Working through mutations in a nanobody against a DUF2267 domain

The starting design is a nanobody that sits across several helices and a short loop of a DUF2267 domain-containing protein from Rhodospirillaceae. All structures and binding changes here are computer predictions, with no lab measurement behind them.

Target: MSVTGLRVFDETLQLTHSWLKDLMQRLDWDNRQDAYAALRAVLHALRDRMSVDEAAQLGAQLPMLIRGFYYEGWHPAHKPLKERHKAQFFDHVGREMRRDGNFDPEPVVEAVFELLADRVSVGEIDDIKGLLPAELKALWPA

Starting nanobody: QVQLVESGGGLVQVGGSLRLSCVVSGSILSNYIMGWYRQAPGKRREMVADILGSGRAHYAGSVKGRFTISRDNAKKTSYLQMNNVKPEDTGVYYCRLISLDVYWGQGTQVTVSS

Here is the predicted structure of the unmutated complex.
């Protein structure tokens, strides 16, 4: 029943596991640590390309635990980053995941964008897509 | 376990009004997002409106100013008030719930006639 003895903690754990399982299914991965790294990396790449207000609006719809690592390491003073092309976004994701040059971030980014499109209000997703250049906007599900 | 039951669909005259309801039954998280989508024949299912637990709402551009989404948290119910309906509003309207998982209702038909 209750794992932590506090409902809001139990709920955020359950919801975080649900998001990671969903992401693993989209990627056909069986390693939860890798799914966490992927989710964290893509969220950080998005966050860093948004203004404080935009990043906060997305954060408000994330599960509490996911919001925690979404904010981890955030230095908003110089955001959004000027480096907005797809290749730079992918490079950011790859570095955060600590993967070598043979790693292709595109399927990972697409899967996380699909996850967000399903789990975050569509109005918020449309706002985010409106901030992105066409080549990144195209990675989101229609 | 979790079930979404839509009601209030039917035939409505152009320029008329209709109110859709969606009741959630079963165990859900303390915070959840409710929404309404629609699908016309031959088209993709599209978002109409959604509403957060706080009452903050978002609308598709095609319905803004004409449709209003609301919710009654005590009854776990979402409402879609459709005013000044147009022929392009015809379709099957689906309730959507984002809780532990994403849940859909079976849909309710809305037909706008002249």

Numbering is sequential along each chain, not by an antibody scheme. The binder's CDR1 meets target Glu11 and Leu15, while CDR3 reaches target Gln14, Leu15, Ser18, Asp118 and Arg119. CDR2 covers target Gln61 and Ser121 through Gly123, and the binder's framework residues Tyr37 and Met47 rest on target Val122. Each variant is built on the running best and compared with it.

R96G+S99M changes CDR3, where Arg96 hydrogen-bonds to the backbone of target Asp118 and Ser99 grazes target Leu15 and Arg119. Predicted binding is sharply reduced, and no reliable pose emerges. Glycine has no side chain to donate that bond, though the methionine could also be responsible.

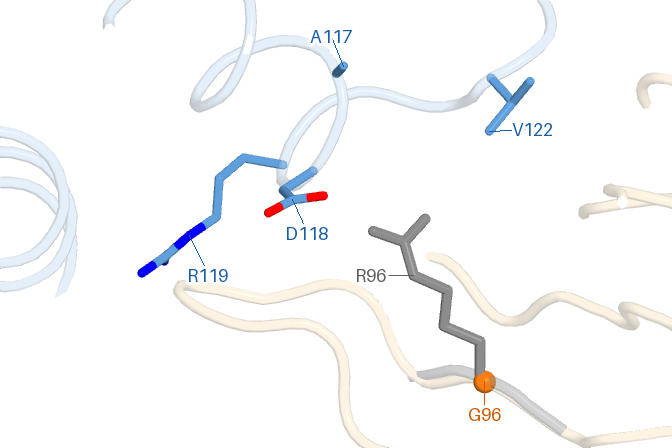
R96G overlaid on the earlier pose near target Asp118, with the old side chain gray, the new residue orange and target residues blue. Throughout, dashed lines are the polar contacts of just the one model drawn; only those that persist from model to model count as bonds in the text.

I33V+R96N shortens the same arginine along with CDR1's Ile33, which lightly touches target Gln61, Arg119 and Ser121. The modelled interaction gets much weaker, with the placement uncertain. Asparagine can donate hydrogen bonds but may be too short to reach the target backbone.

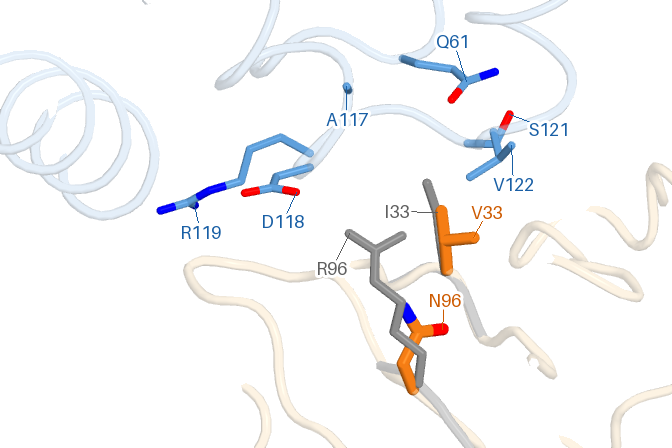
I33V+R96N overlaid on the earlier pose near target Gln61, Asp118 and Ser121.

R96L+S99L puts leucine in place of both the hydrogen-bonding arginine and the peripheral serine. Predicted affinity falls steeply, again without a dependable pose. All these variants remove Arg96, which suggests that its reach and charge matter, although none changes it alone.

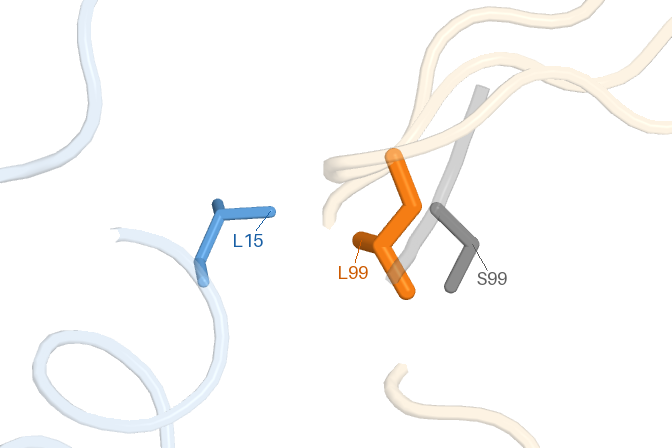
S99L overlaid on the earlier pose beside target Leu15.

In L29I+L100M, CDR1's Leu29 starts out against target Glu11 and Leu15. CDR3's Leu100 lies on target Gln14 and Leu15, its backbone bonding to target Ser18 and Arg119. This variant is predicted to bind more tightly and becomes the running best. Both new residues keep those contacts, binder Asn31 gains a hydrogen bond to the backbone of target Ala60, and binder Ile33 settles against target Gln61. The reshaped hydrophobic pair may seat the loops better, but neither mutation can be credited separately.

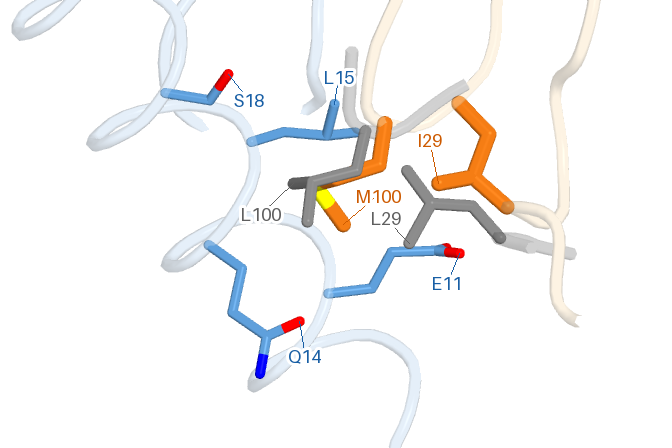
L29I+L100M with target Glu11, Gln14, Leu15 and Ser18.

I98D replaces a CDR3 isoleucine that leans on target Arg119. The modelled interaction gets far weaker, and the binder finds no convincing position. Aspartate beside arginine sounds attractive, but this spot probably needs nonpolar contact with the arginine's carbon chain, and target Asp118 is close enough to make repulsion plausible.

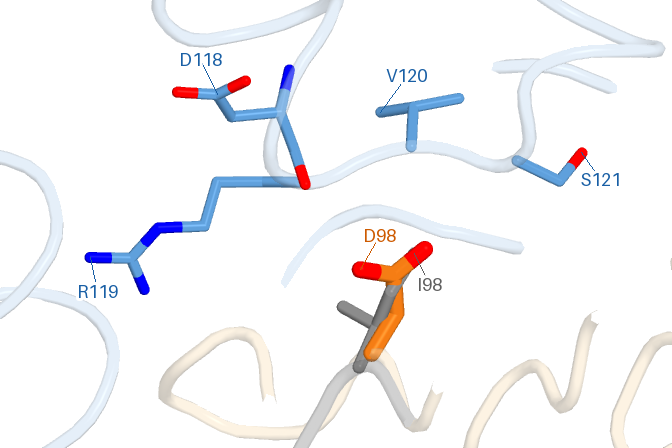
I98D overlaid on the earlier pose near target Asp118 and Arg119.

I28N+M100S alters CDR1's Ile28, which brushes target Arg7 and Glu11, and Met100, which covers target Gln14 and Leu15. It comes out far behind in the prediction, with no trustworthy pose. Serine could still make backbone hydrogen bonds, so lost hydrophobic coverage is a reasonable suspect, as is a change in CDR1's shape.

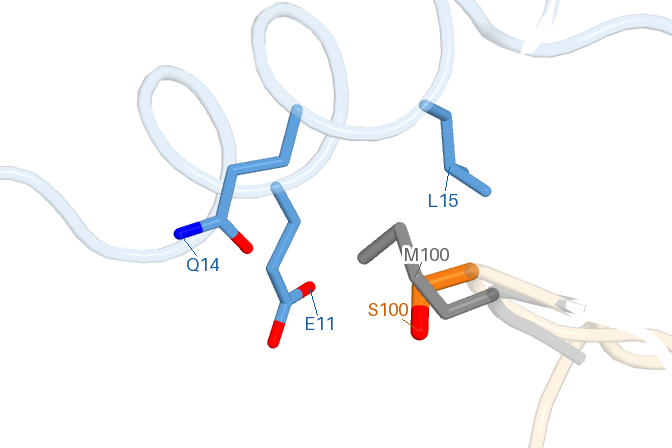
M100S with target Glu11, Gln14 and Leu15.

D50N takes the charge off CDR2's Asp50, which sits against target Ser121 and hydrogen-bonds to the backbone of target Val122 and Gly123. Predicted affinity falls a long way, and the pose becomes uncertain. Backbone NH groups at the start of a helix favor a negative acceptor, which would explain why a neutral amide of similar size is a poor substitute.

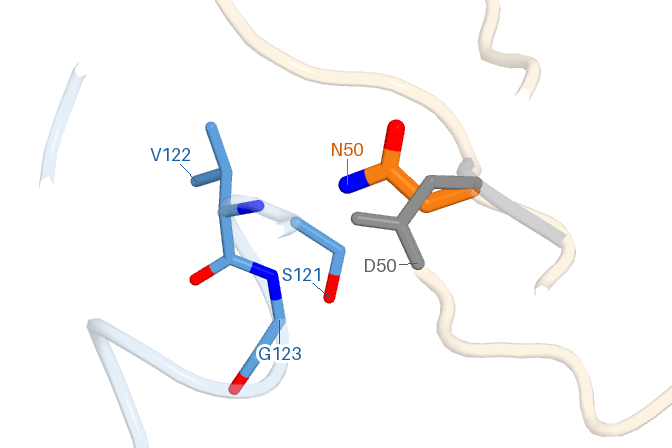
D50N overlaid on the earlier pose near target Ser121, Val122 and Gly123.

I98V trims one carbon from the isoleucine resting on target Arg119. Predicted binding is improved, and the valine is carried forward. It keeps that contact, while salt bridges form from binder Arg96 to target Asp118 and from binder Asp101 to target Arg119. Binder Ile33 shifts from target Gln61 to Ser121, and binder Asn31 and Tyr37 lose their contacts. The smaller side chain may let CDR3 settle where its charges pair better.

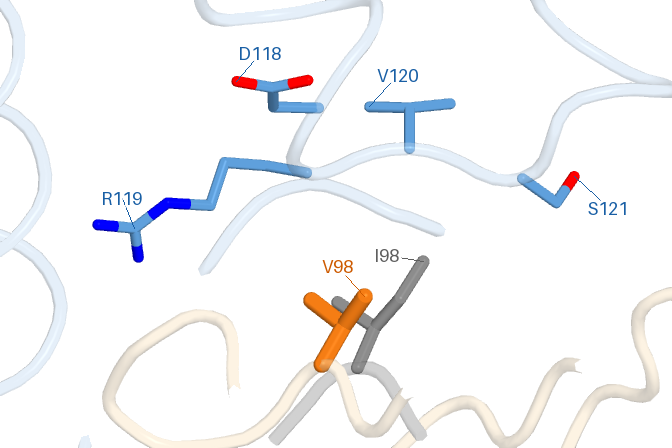
I98V with target Asp118, Arg119, Val120 and Ser121.

I33Q+L52H changes Ile33, now against target Val120 and Ser121, and CDR2's Leu52, which touches target Gln61. The variant is predicted to bind much more weakly. Gln33 hydrogen-bonds to the backbone of target Ser121 but leaves target Val120, while His52 keeps the leucine's contact. The new bond may not repay the cost of burying polar groups.

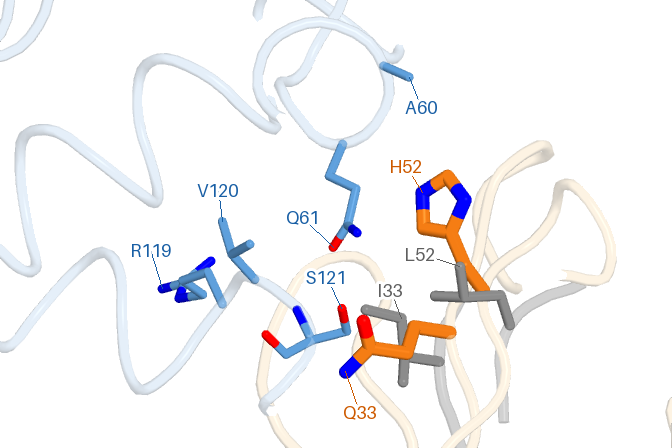
I33Q+L52H with target Gln61, Val120 and Ser121.

I33L+R96K revisits that isoleucine, together with the arginine that holds target Asp118 by its backbone and by a salt bridge. Predicted affinity rises, making this the running best. Lys96 keeps the backbone bond without the salt bridge, and Leu33 stays on target Ser121. Binder Leu52 also reaches that serine, and binder Val102 meets target Arg119. The added packing may outweigh both the lost bridge and a new like-charge approach between binder Asp101 and target Asp22.

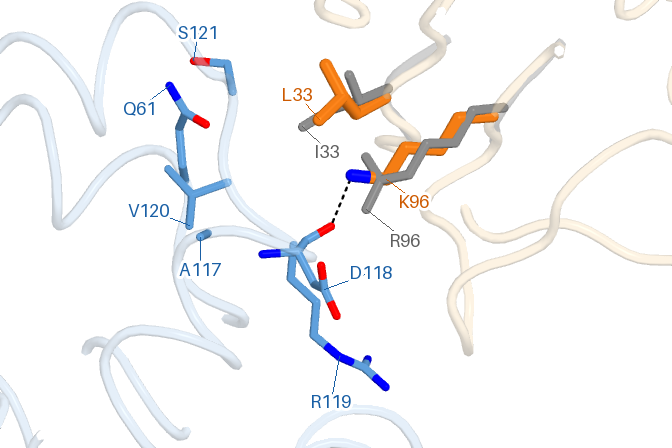
I33L+R96K with target Asp118, Val120 and Ser121.

R56K+V98Y swaps CDR2's Arg56, which skims target Gln57, and the valine on target Arg119. Predicted binding is greatly reduced. Lys56 makes no lasting contact. Tyr98 spreads over target Arg119, Val120 and Ser121, and binder Tyr37 regains target Val122, but binder Ile29 and Leu33 lose their packing. The ring may be wedging CDR1 away.

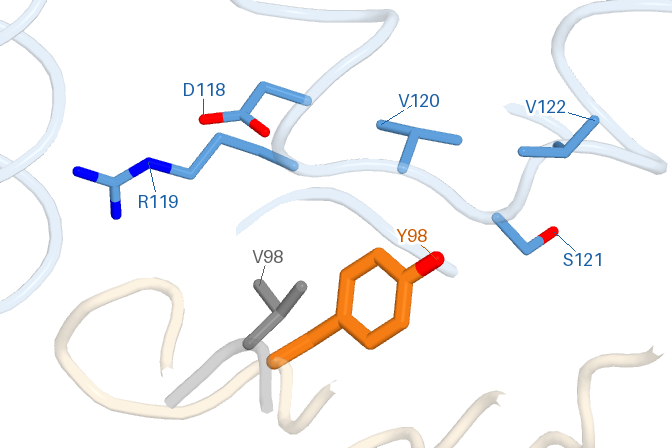
V98Y with target Asp118 through Val122.

L33I+H58Y changes the leucine on target Ser121 and CDR2's His58, which lies over target Val122 and Gly123. The modelled interaction gets much weaker. Tyr58 trades target Val122 for Ser121, while binder Ile33 only grazes that serine and binder Leu52 leaves it. Packing around the loop seems to loosen, through either mutation or both.

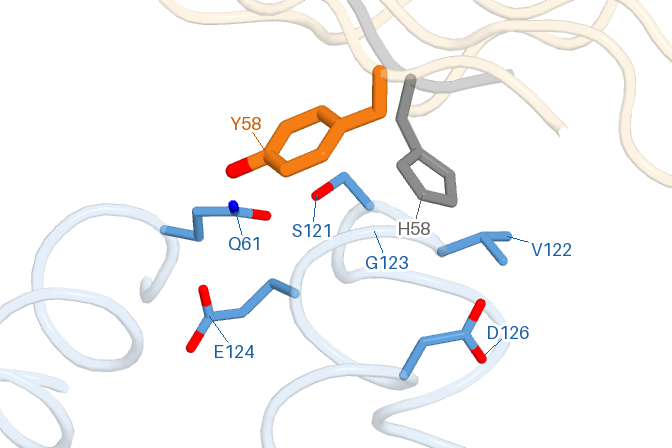
H58Y with target Ser121, Val122 and Gly123.

L33E+D50S alters residues that both touch target Ser121, with Asp50 also bonded to the backbone of target Val122. Here predicted affinity falls sharply. Glu33 stays on the serine, but Ser50 has no stable contact and binder Leu52 leaves target Gln61. An acid at binder position 33 apparently cannot stand in for the aspartate.

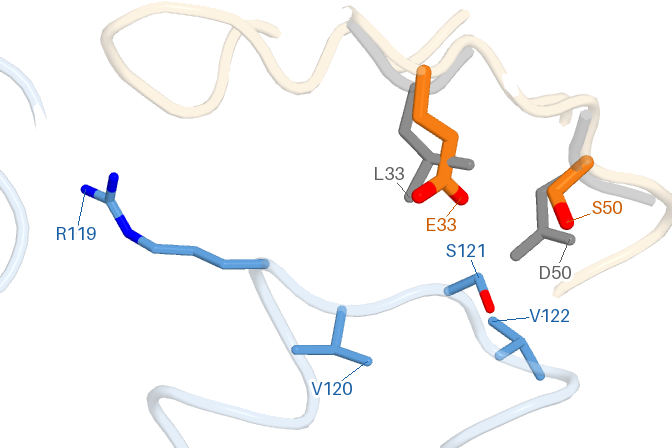
L33E+D50S with target Arg119 through Val122.

D50I+V102D replaces that same aspartate and CDR3's Val102, which rests on target Asp118 and Arg119. It lands far behind in the prediction, with no credible pose. Isoleucine's side chain cannot accept hydrogen bonds, and the new aspartate may repel target Asp118.

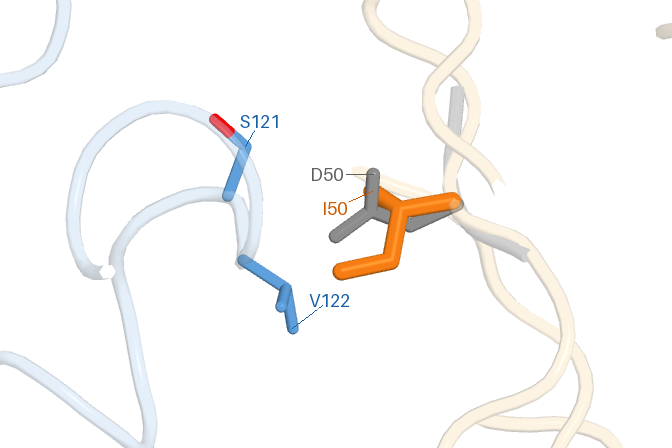
D50I overlaid on the earlier pose near target Ser121 and Val122.

I29L+R56P restores the original leucine where Ile29 touches target Glu11 and Leu15, and removes the arginine skimming target Gln57. The result is predicted to bind far more weakly. Leu29 keeps its contacts and Pro56 makes no steady ones. Binder Ser30 loses its backbone bond to target Glu11, and binder Leu52 leaves target Ser121. Proline may distort CDR2, though the contacts don't settle the cause.

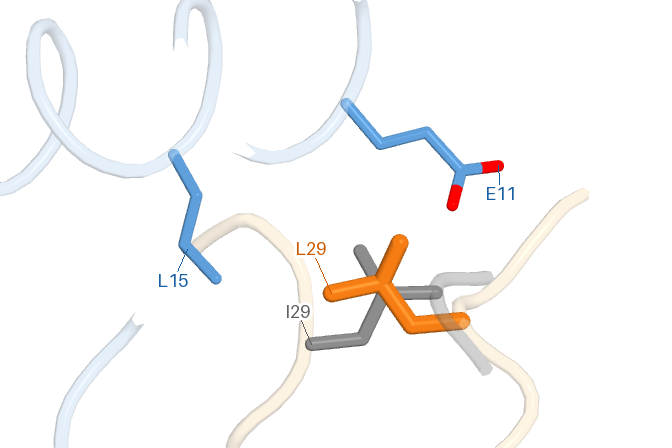
I29L with target Glu11 and Leu15.

I28Q+M100W changes the isoleucine grazing target Arg7 and the methionine on target Gln14 and Leu15. Predicted binding is heavily reduced. Gln28 has no consistent contact, while Trp100 extends to target Glu11, and binder Ile29 and Ser30 lose their hold on that helix. The bulky ring plausibly crowds CDR1 out.

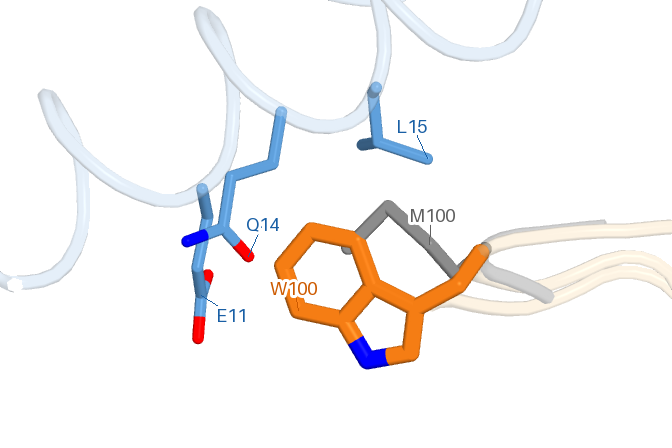
M100W with target Glu11, Gln14 and Leu15.

The best design overall carries L29I+I33L+R96K+I98V+L100M. It is predicted to bind much more tightly than the start, with a confidently modelled interface.

Final nanobody: QVQLVESGGGLVQVGGSLRLSCVVSGSIISNYLMGWYRQAPGKRREMVADILGSGRAHYAGSVKGRFTISRDNAKKTSYLQMNNVKPEDTGVYYCKLVSMDVYWGQGTQVTVSS

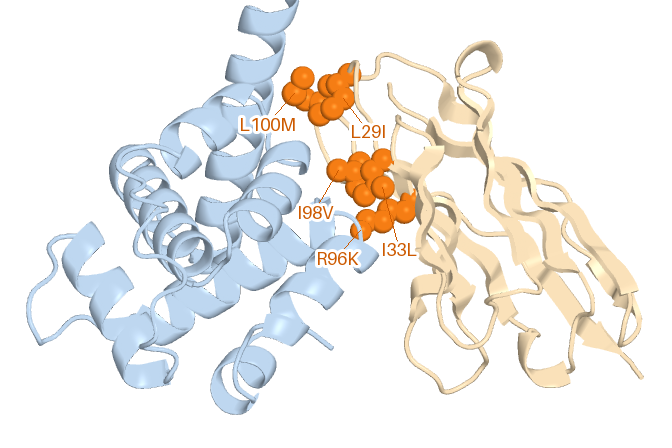
The final complex, with the target pale blue, the binder pale orange and the side chains that differ from the start as orange spheres.

For this target, the predictions favor aspartate at binder position 50, facing the backbone at target Val122, and a small hydrophobic residue at binder position 98, against target Arg119. Single mutations support both preferences. From paired mutations, they also favor a long, positive donor at binder position 96 for the backbone of target Asp118. Medium hydrophobic residues suit the rest: binder Ile29 and Met100 over target Leu15, binder Leu33 and Leu52 around target Ser121, and binder Val102 by target Arg119. Binder Ser30, Met47, His58 and Asp101 complete the interface.

The predictions argue against neutralizing binder Asp50 or putting an acid at binder position 98. Less certainly, they disfavor polar replacements for the packing residues and large rings at binder positions 98 and 100, where added contacts come with losses in CDR1.